Biochemist: The target is thioredoxin from Umboniibacter, possibly just one domain of it: MTKFPYLIEADAVQDLLANNGTAVINLVAAWCPDCYEAQAANIDALRSPLVEDGVLFANLLVQEHKHEYLSPLHQALTLGFGGHGFPRTVLILNGEPVSSDNVEITDETALNQLASSFLQLIK

The starting design is a 67-residue minibinder: LRERLAAVTAEFLASGEYRELEEIFGSARDEPRERLERDFAAAVAFNLKNFIRRNADSDPEFKRLLQ

Modelled complex:
Amino acid sequence: MTKFPYLIEADAVQDLLANNGTAVINLVAAWCPDCYEAQAANIDALRSPLVEDGVLFANLLVQEHKHEYLSPLHQALTLGFGGHGFPRTVLILNGEPVSSDNVEITDETALNQLASSFLQLIK
Amino acid sequence: LRERLAAVTAEFLASGEYRELEEIFGSARDEPRERLERDFAAAVAFNLKNFIRRNADSDPEFKRLLQ
């Protein structure tokens, strides 16, 4: 039921984009073990540094099943962030997805390095 | 700037990315029409903004004009 904590709705992500918001959005699929198992085990290595610096972190669930998006908006957002490939970790900076090629990063050290890289881009 | 933005917008509308958005929203059958229209417009705006940024990254004159 709660495979992914810190959930955000697709409408809220679209609002972030439209209102020049800044956030780290992690695109996940419920069928994907790299999302709900491998990355989830280590996600605080990414999330904790971001939250400490006041940067929003949230999971956007886009697929319950492998070949089906939750809605046309979920599919369009996935396309705009770089396409199929999960988990996909995106930095939105002032409404722009300035770092979106972060796919299948599940390792604790790699996630912590990604957080540092994102915080550096924000500055 | 206006002339350059119009050209980049026309290029986006002719792109495979725009066609894919049309297919995504055109094949949706179980959503209210008003919601589909709103979400399509938002998706187009988001993807056009990405397209403009990518063009600016590869065109220093365009990037300067956008600032």

How does it sit?

Structural biologist: All structures and binding effects here are computed, and only experiments could confirm them. The binder's second and third helices face the target. From helix 2, Glu20, Leu21, Ile24 and Phe25 cover target Pro72, Gln75, Ala76 and Leu79. From helix 3, Phe46 nestles among target Leu17, Leu77, Gly80, Phe81 and Pro97. Binder Lys49 and Asn50 hydrogen-bond to target Asn20 and the Gly80 backbone, respectively, and binder Arg53 forms a salt bridge with target Glu96.

Biochemist: Taking that as the template, is A28T+N47K an improvement or a regression?

Structural biologist: A large predicted regression. Binder Ala28, in a loop, grazes target Pro72, while Asn47, on helix 3, grazes target Ala76, Leu79 and Gly80. The variant has no reliable pose. A charge may suit that nonpolar patch badly, but either replacement could be responsible.

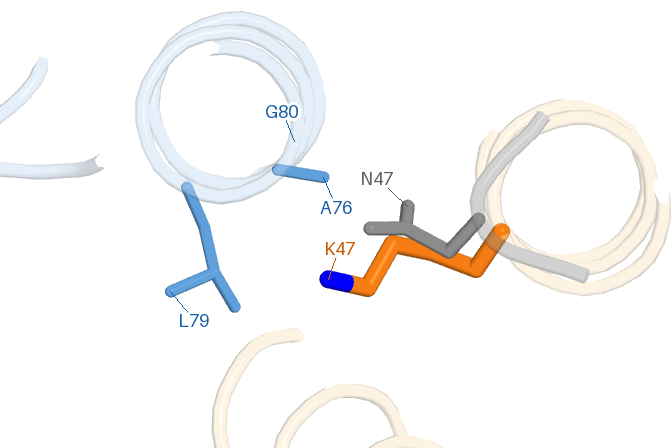
N47K beside target Ala76, Leu79 and Gly80, with the old side chain gray, the new one orange and target residues blue. These views use one predicted model apiece and draw its polar contacts as dashes; some don't hold up in repeat predictions, and the text doesn't count them.

Biochemist: Does A28S undermine what the template does well?

Structural biologist: No, it is predicted to keep pace. Serine gives up alanine's faint touch on target Pro72, which apparently matters little.

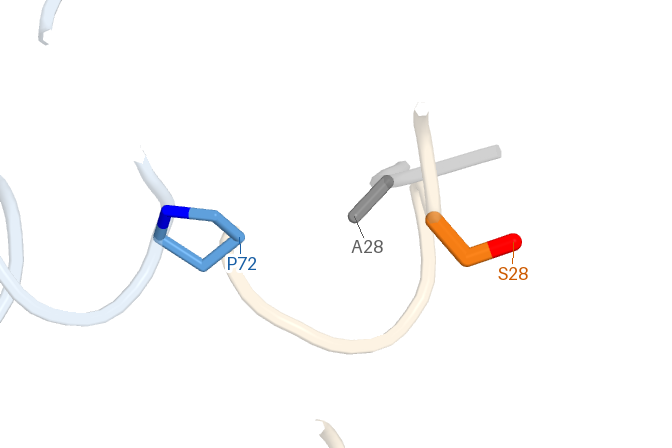
A28S near target Pro72.

Biochemist: What happens to binding with E20Q+F25I?

Structural biologist: It is predicted to get much weaker. In the template, Glu20 rests on target Leu79 and Phe25 on target Pro72 and Ala76; now no dependable pose emerges. Aromatic rings pack well on proline, so losing one is a plausible cause, though the pair cannot settle it.

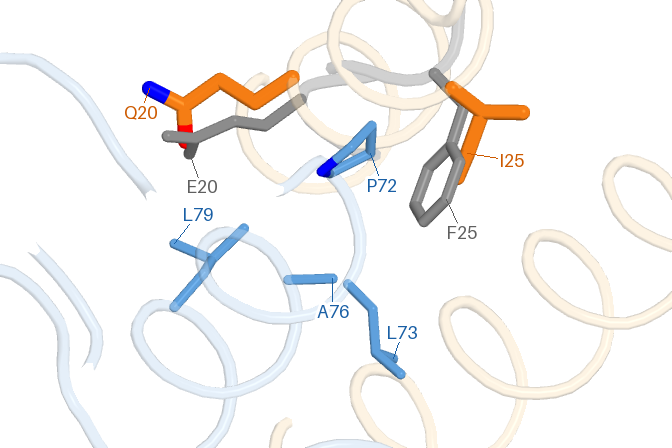
E20Q+F25I with target Pro72, Leu73, Ala76 and Leu79.

Biochemist: What is the expected outcome of F25V+F46H?

Structural biologist: Probably greatly diminished binding, with the placement again uncertain. Valine has less reach toward target Pro72 and Ala76, and histidine brings polarity to the hydrophobic pocket around target Leu77 and Phe81. Either could hurt.

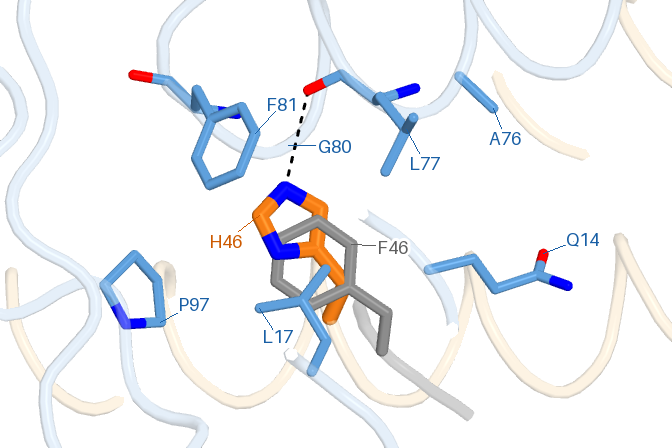
F46H among target Gln14, Leu17, Ala76, Leu77, Gly80, Phe81 and Pro97.

Biochemist: How does E20Q look alone?

Structural biologist: Unremarkable, with predicted binding unchanged. Glutamine lies against target Leu79 as glutamate does, so the charge seems dispensable. That points to F25I as the trouble in the earlier pair.

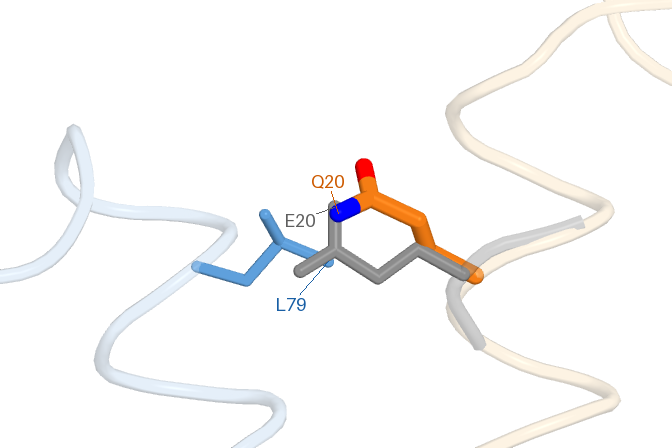
E20Q beside target Leu79.

Biochemist: Would A42T outcompete the template?

Structural biologist: No, it is predicted to lose. Ala42, on helix 3, sits against target Gln14. Threonine keeps that contact and hydrogen-bonds to Gln14, as does binder Asp39, but binder Leu36 leaves target Pro72. Perhaps the extra bulk shifts the helix, costing more than the hydrogen bonds repay.

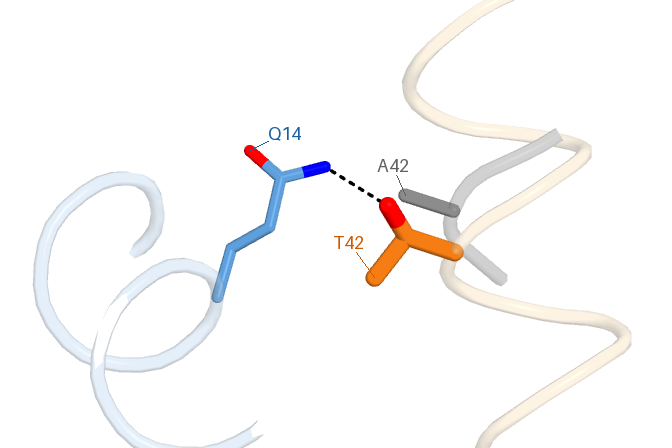
A42T beside target Gln14.

Biochemist: Is E31H+A42L a step forward or back?

Structural biologist: A long step back in predicted binding. Binder position 31, in the loop, still meets target Pro72, and position 42 still meets target Gln14, so the contacts don't explain it. Crowding at 42 would fit the threonine result, but histidine may contribute.

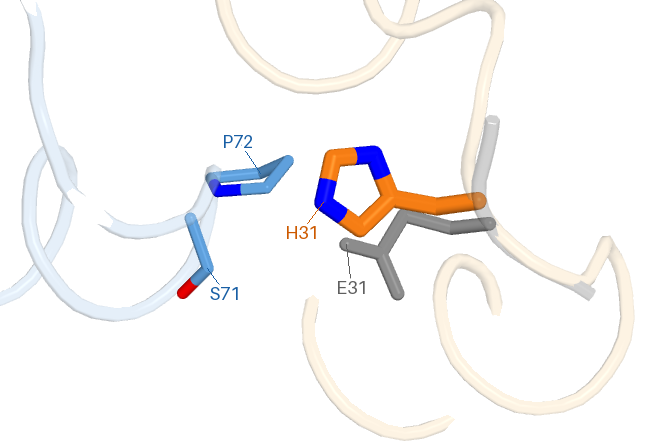
E31H near target Ser71 and Pro72.

Biochemist: Does E20F undermine the template?

Structural biologist: Yes, in the prediction it does. The ring only brushes target Gln75 and Leu79, where glutamate lay against Leu79, and binder Glu31 and Leu36 come away from target Pro72. A slender, flexible side chain seems to fit this spot better.

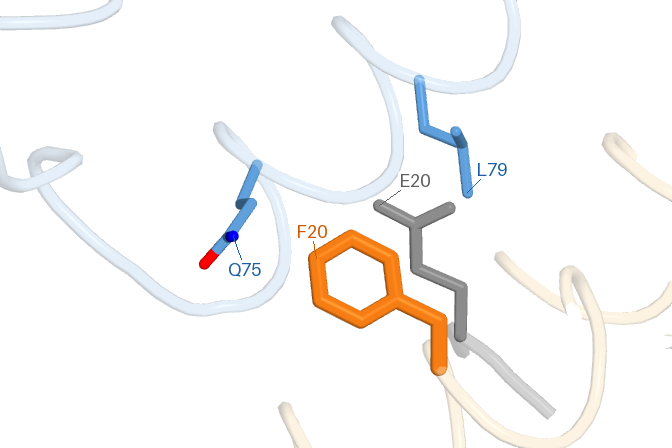
E20F near target Gln75 and Leu79.

Biochemist: What happens if we go with A28S+R35K?

Structural biologist: Predicted binding improves, and this becomes the template. Ser28 grazes target Pro72 as alanine did. On helix 3, Arg35 had no stable partner, whereas Lys35 forms a salt bridge with target Asp11, possibly offsetting repulsion between that aspartate and binder Asp39. A28S alone was neutral, which suggests lysine matters, though the two might cooperate.

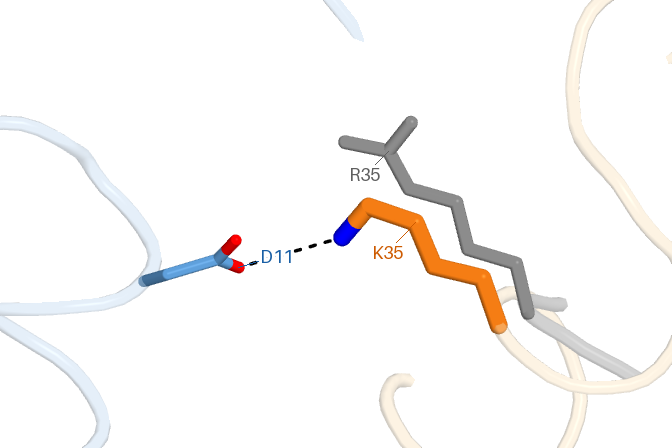
R35K beside target Asp11.

Biochemist: What should we expect from I24L?

Structural biologist: Probably much poorer binding. Leucine still lies on target Pro72 and Gln75, and binder Lys49 gains a hydrogen bond to the target Gly95 backbone, but binder Glu31 and Leu36 lose Pro72. The two side chains are equal in size, so I infer that isoleucine's branching seats the binder better.

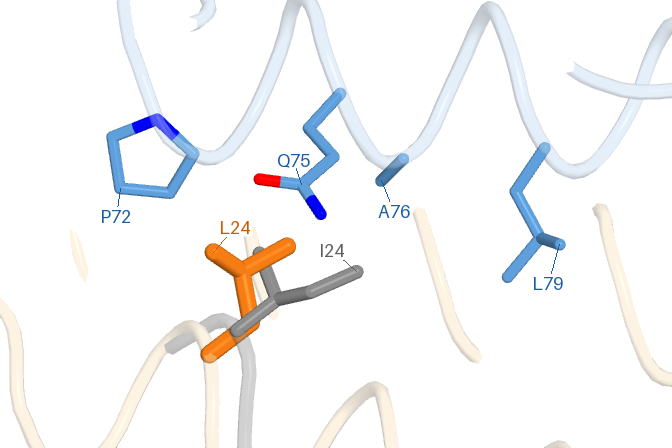
I24L with target Pro72, Gln75, Ala76 and Leu79.

Biochemist: How does F25L look?

Structural biologist: Very poor; predicted binding deteriorates sharply. Without the ring on target Pro72 and Ala76, no convincing pose remains. Together with the isoleucine and valine variants, this suggests hydrophobicity is insufficient and the broad, flat face matters.

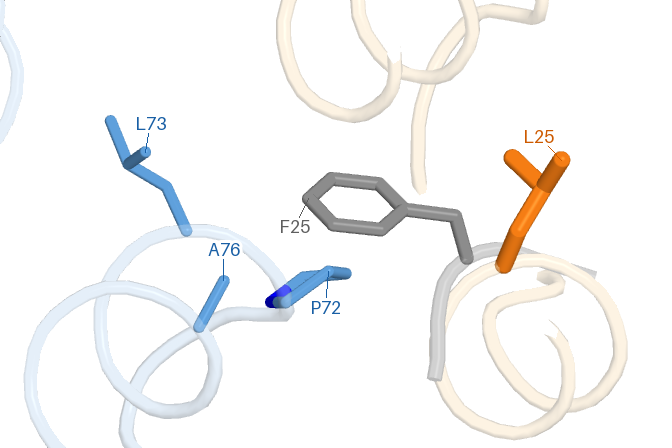
F25L with target Pro72, Leu73 and Ala76.

Biochemist: Would R29K+K35R beat the template?

Structural biologist: No, it would plausibly lose. Loop position 29 has no lasting target contact either way, and the restored Arg35 bridges to target Asp11 just as lysine does. So the bridge alone cannot explain lysine's apparent advantage, and R29K may share the blame.

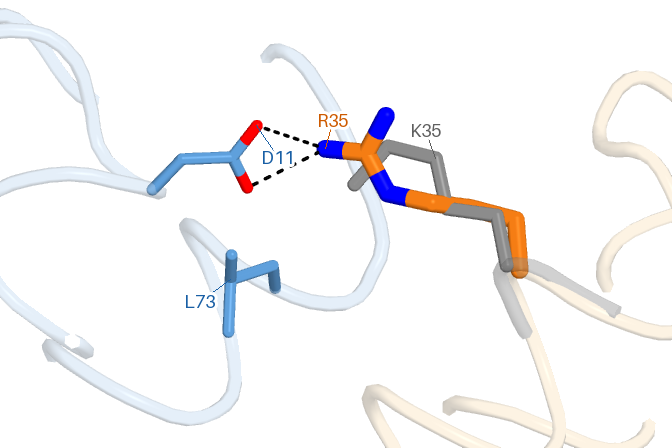
K35R with target Asp11 and Leu73.

Biochemist: Is A42V+R53E an improvement or a regression?

Structural biologist: A severe predicted regression, with no trustworthy pose. Glutamate puts a like charge where Arg53 paired with target Glu96, and valine adds bulk against target Gln14. Both are plausible liabilities, inseparable here.

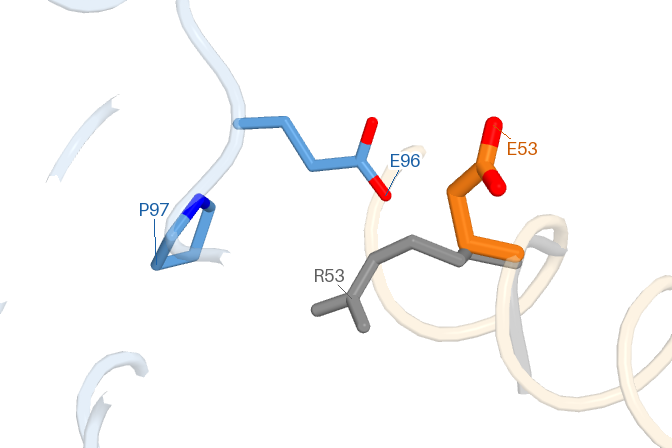
R53E near target Glu96 and Pro97.

Biochemist: Does A6E erode what the template has?

Structural biologist: No, predicted binding holds level. Position 6, on helix 1, stays clear of the target. Binder Glu31 loses target Pro72 and binder Arg53 loses its bridge to target Glu96, so those contacts may be individually expendable.

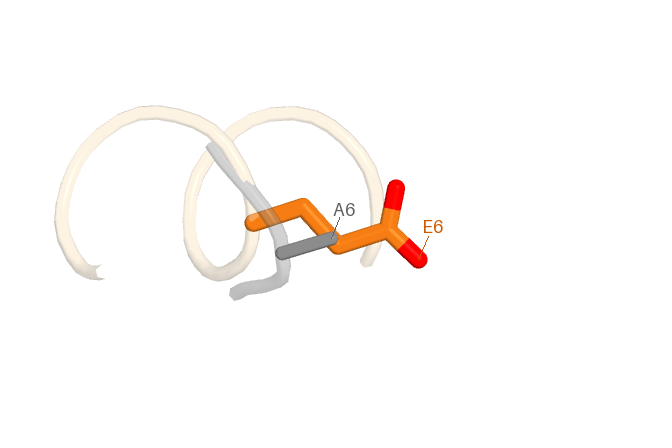
A6E, with no target residue close enough to draw.

Biochemist: What happens with A43G?

Structural biologist: Binding is expected to weaken. Ala43 just reaches target Ala76, while glycine just reaches target Gln14. Such faint contacts explain little; glycine may instead loosen helix 3, which carries much of the interface.

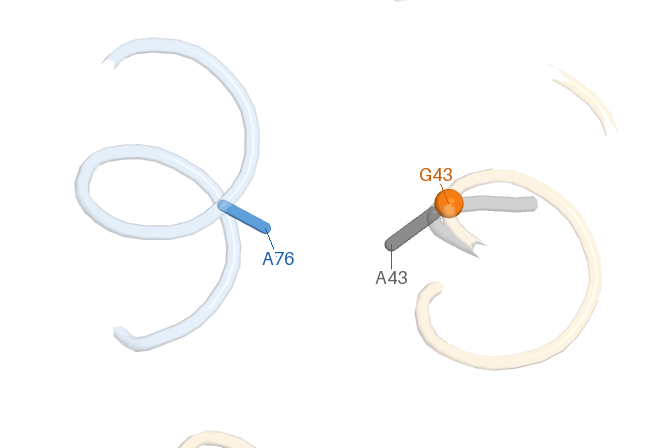
A43G near target Ala76.

Biochemist: What is the expected outcome of N47F?

Structural biologist: Probably improved binding, and it becomes the template. Asparagine only skimmed target Ala76, Leu79 and Gly80, whereas phenylalanine packs against them, although binder Leu21 gives up Leu79. Small alanine and glycine leave room on the target helix, and the ring presumably buries that nonpolar surface.

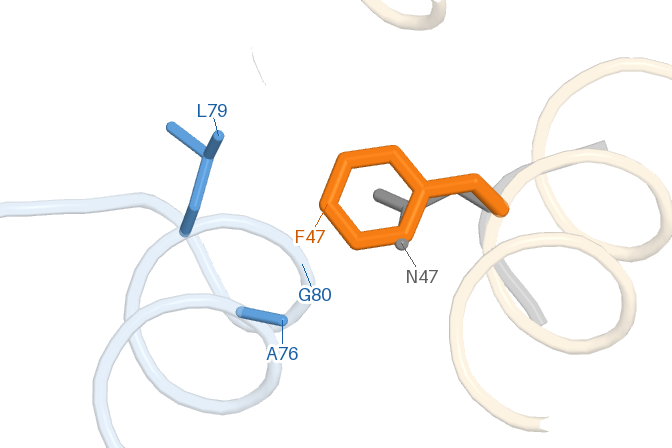
N47F with target Ala76, Leu79 and Gly80.

Biochemist: How does P60E look?

Structural biologist: Neutral, with predicted binding about the same. Position 60, on helix 4, has no consistent target contact. Binder Phe62 takes over packing on target Glu96 from Arg53, and binder Lys49 loses a hydrogen bond to the target Leu17 backbone. The template stays.

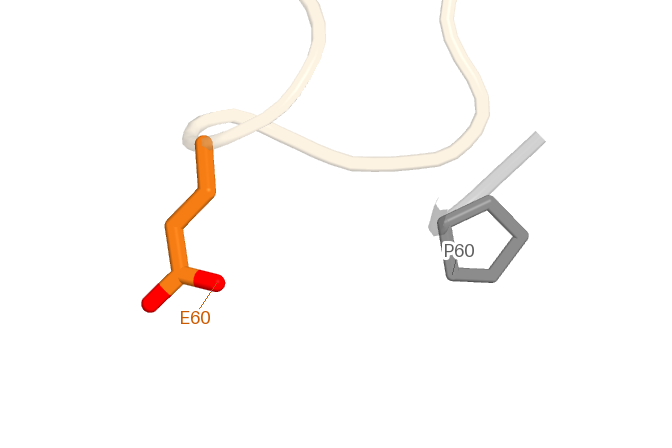
P60E, with the old binder laid onto the new pose and no target residue close enough to draw.

Biochemist: Would A14G+E31L outcompete the template?

Structural biologist: Plausibly not; they look evenly matched. Binder position 14, on helix 1, stays off the target. Leu31 settles on target Pro72, where glutamate only brushed Ser71 and Pro72, but the pair brings no net benefit.

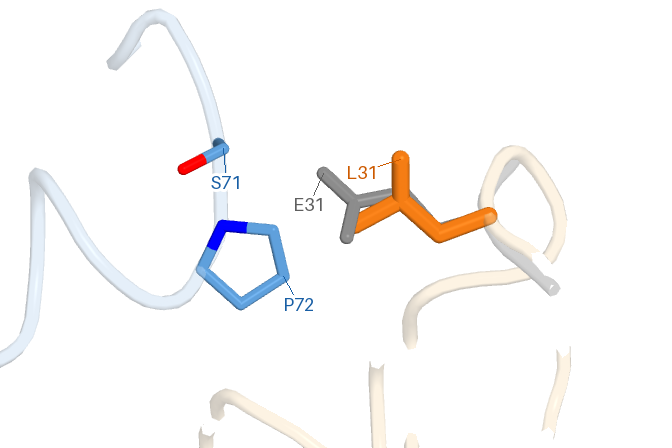
E31L near target Ser71 and Pro72.

Biochemist: Is L36E+F46W a gain or a loss?

Structural biologist: A predicted loss. Glutamate abandons the contact Leu36 made with target Pro72. Tryptophan keeps phenylalanine's pocket partners, but binder Asn50 loses its hydrogen bond to the target Gly80 backbone. The larger ring may displace the helix, though neither replacement is isolated.

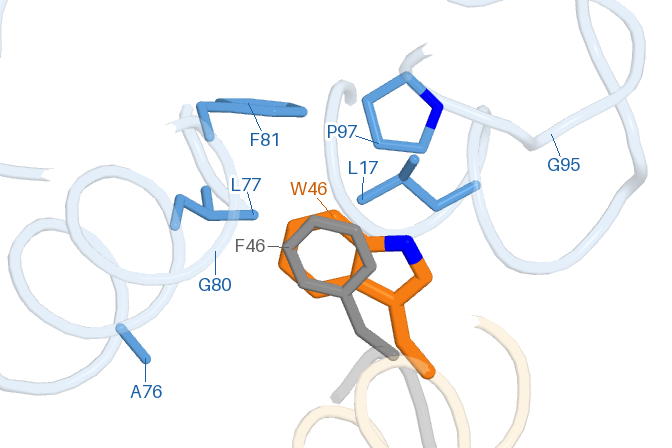
F46W among target Leu17, Ala76, Leu77, Gly80, Phe81, Gly95 and Pro97.

Biochemist: Which design is best overall?

Structural biologist: The one carrying A28S+R35K+N47F, which has a confidently modelled interface and is predicted to bind far better than the start: LRERLAAVTAEFLASGEYRELEEIFGSSRDEPREKLERDFAAAVAFFLKNFIRRNADSDPEFKRLLQ

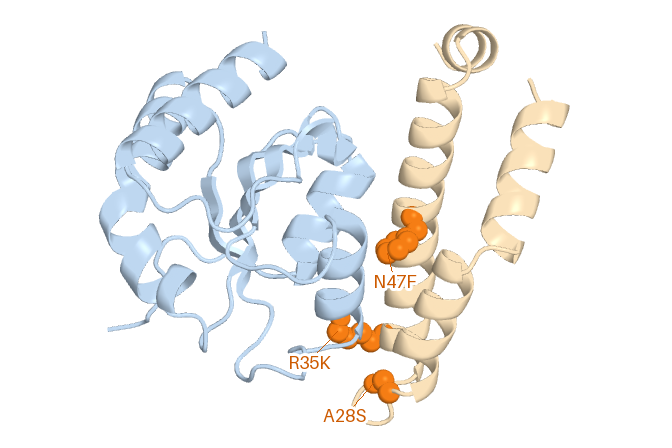
The final complex, target pale blue and binder pale orange, with side chains that differ from the start as orange spheres.

Biochemist: So what does this target want from a binder?

Structural biologist: The predictions favor closely fitted hydrophobic packing along the target helix from Pro72 to Phe81. That means binder Ile24 and Phe25 at the Pro72 end, Phe47 over Ala76, Leu79 and Gly80, and Phe46 in the neighboring pocket, although 46 was only changed in pairs. Around this core they favor binder Lys35 facing target Asp11, and retain Leu36 on target Pro72, hydrogen bonds from Lys49 and Asn50, and Arg53 facing target Glu96. Alanine suits binder positions 42 and 43, and glutamate or glutamine suits 20.

They argue against aliphatic substitutes at 25, leucine at 24, a phenyl ring at 20, added bulk at 42 and glycine at 43. More tentatively, since the evidence comes from paired replacements, avoid lysine at 47, histidine or tryptophan at 46, and glutamate at 36 or 53.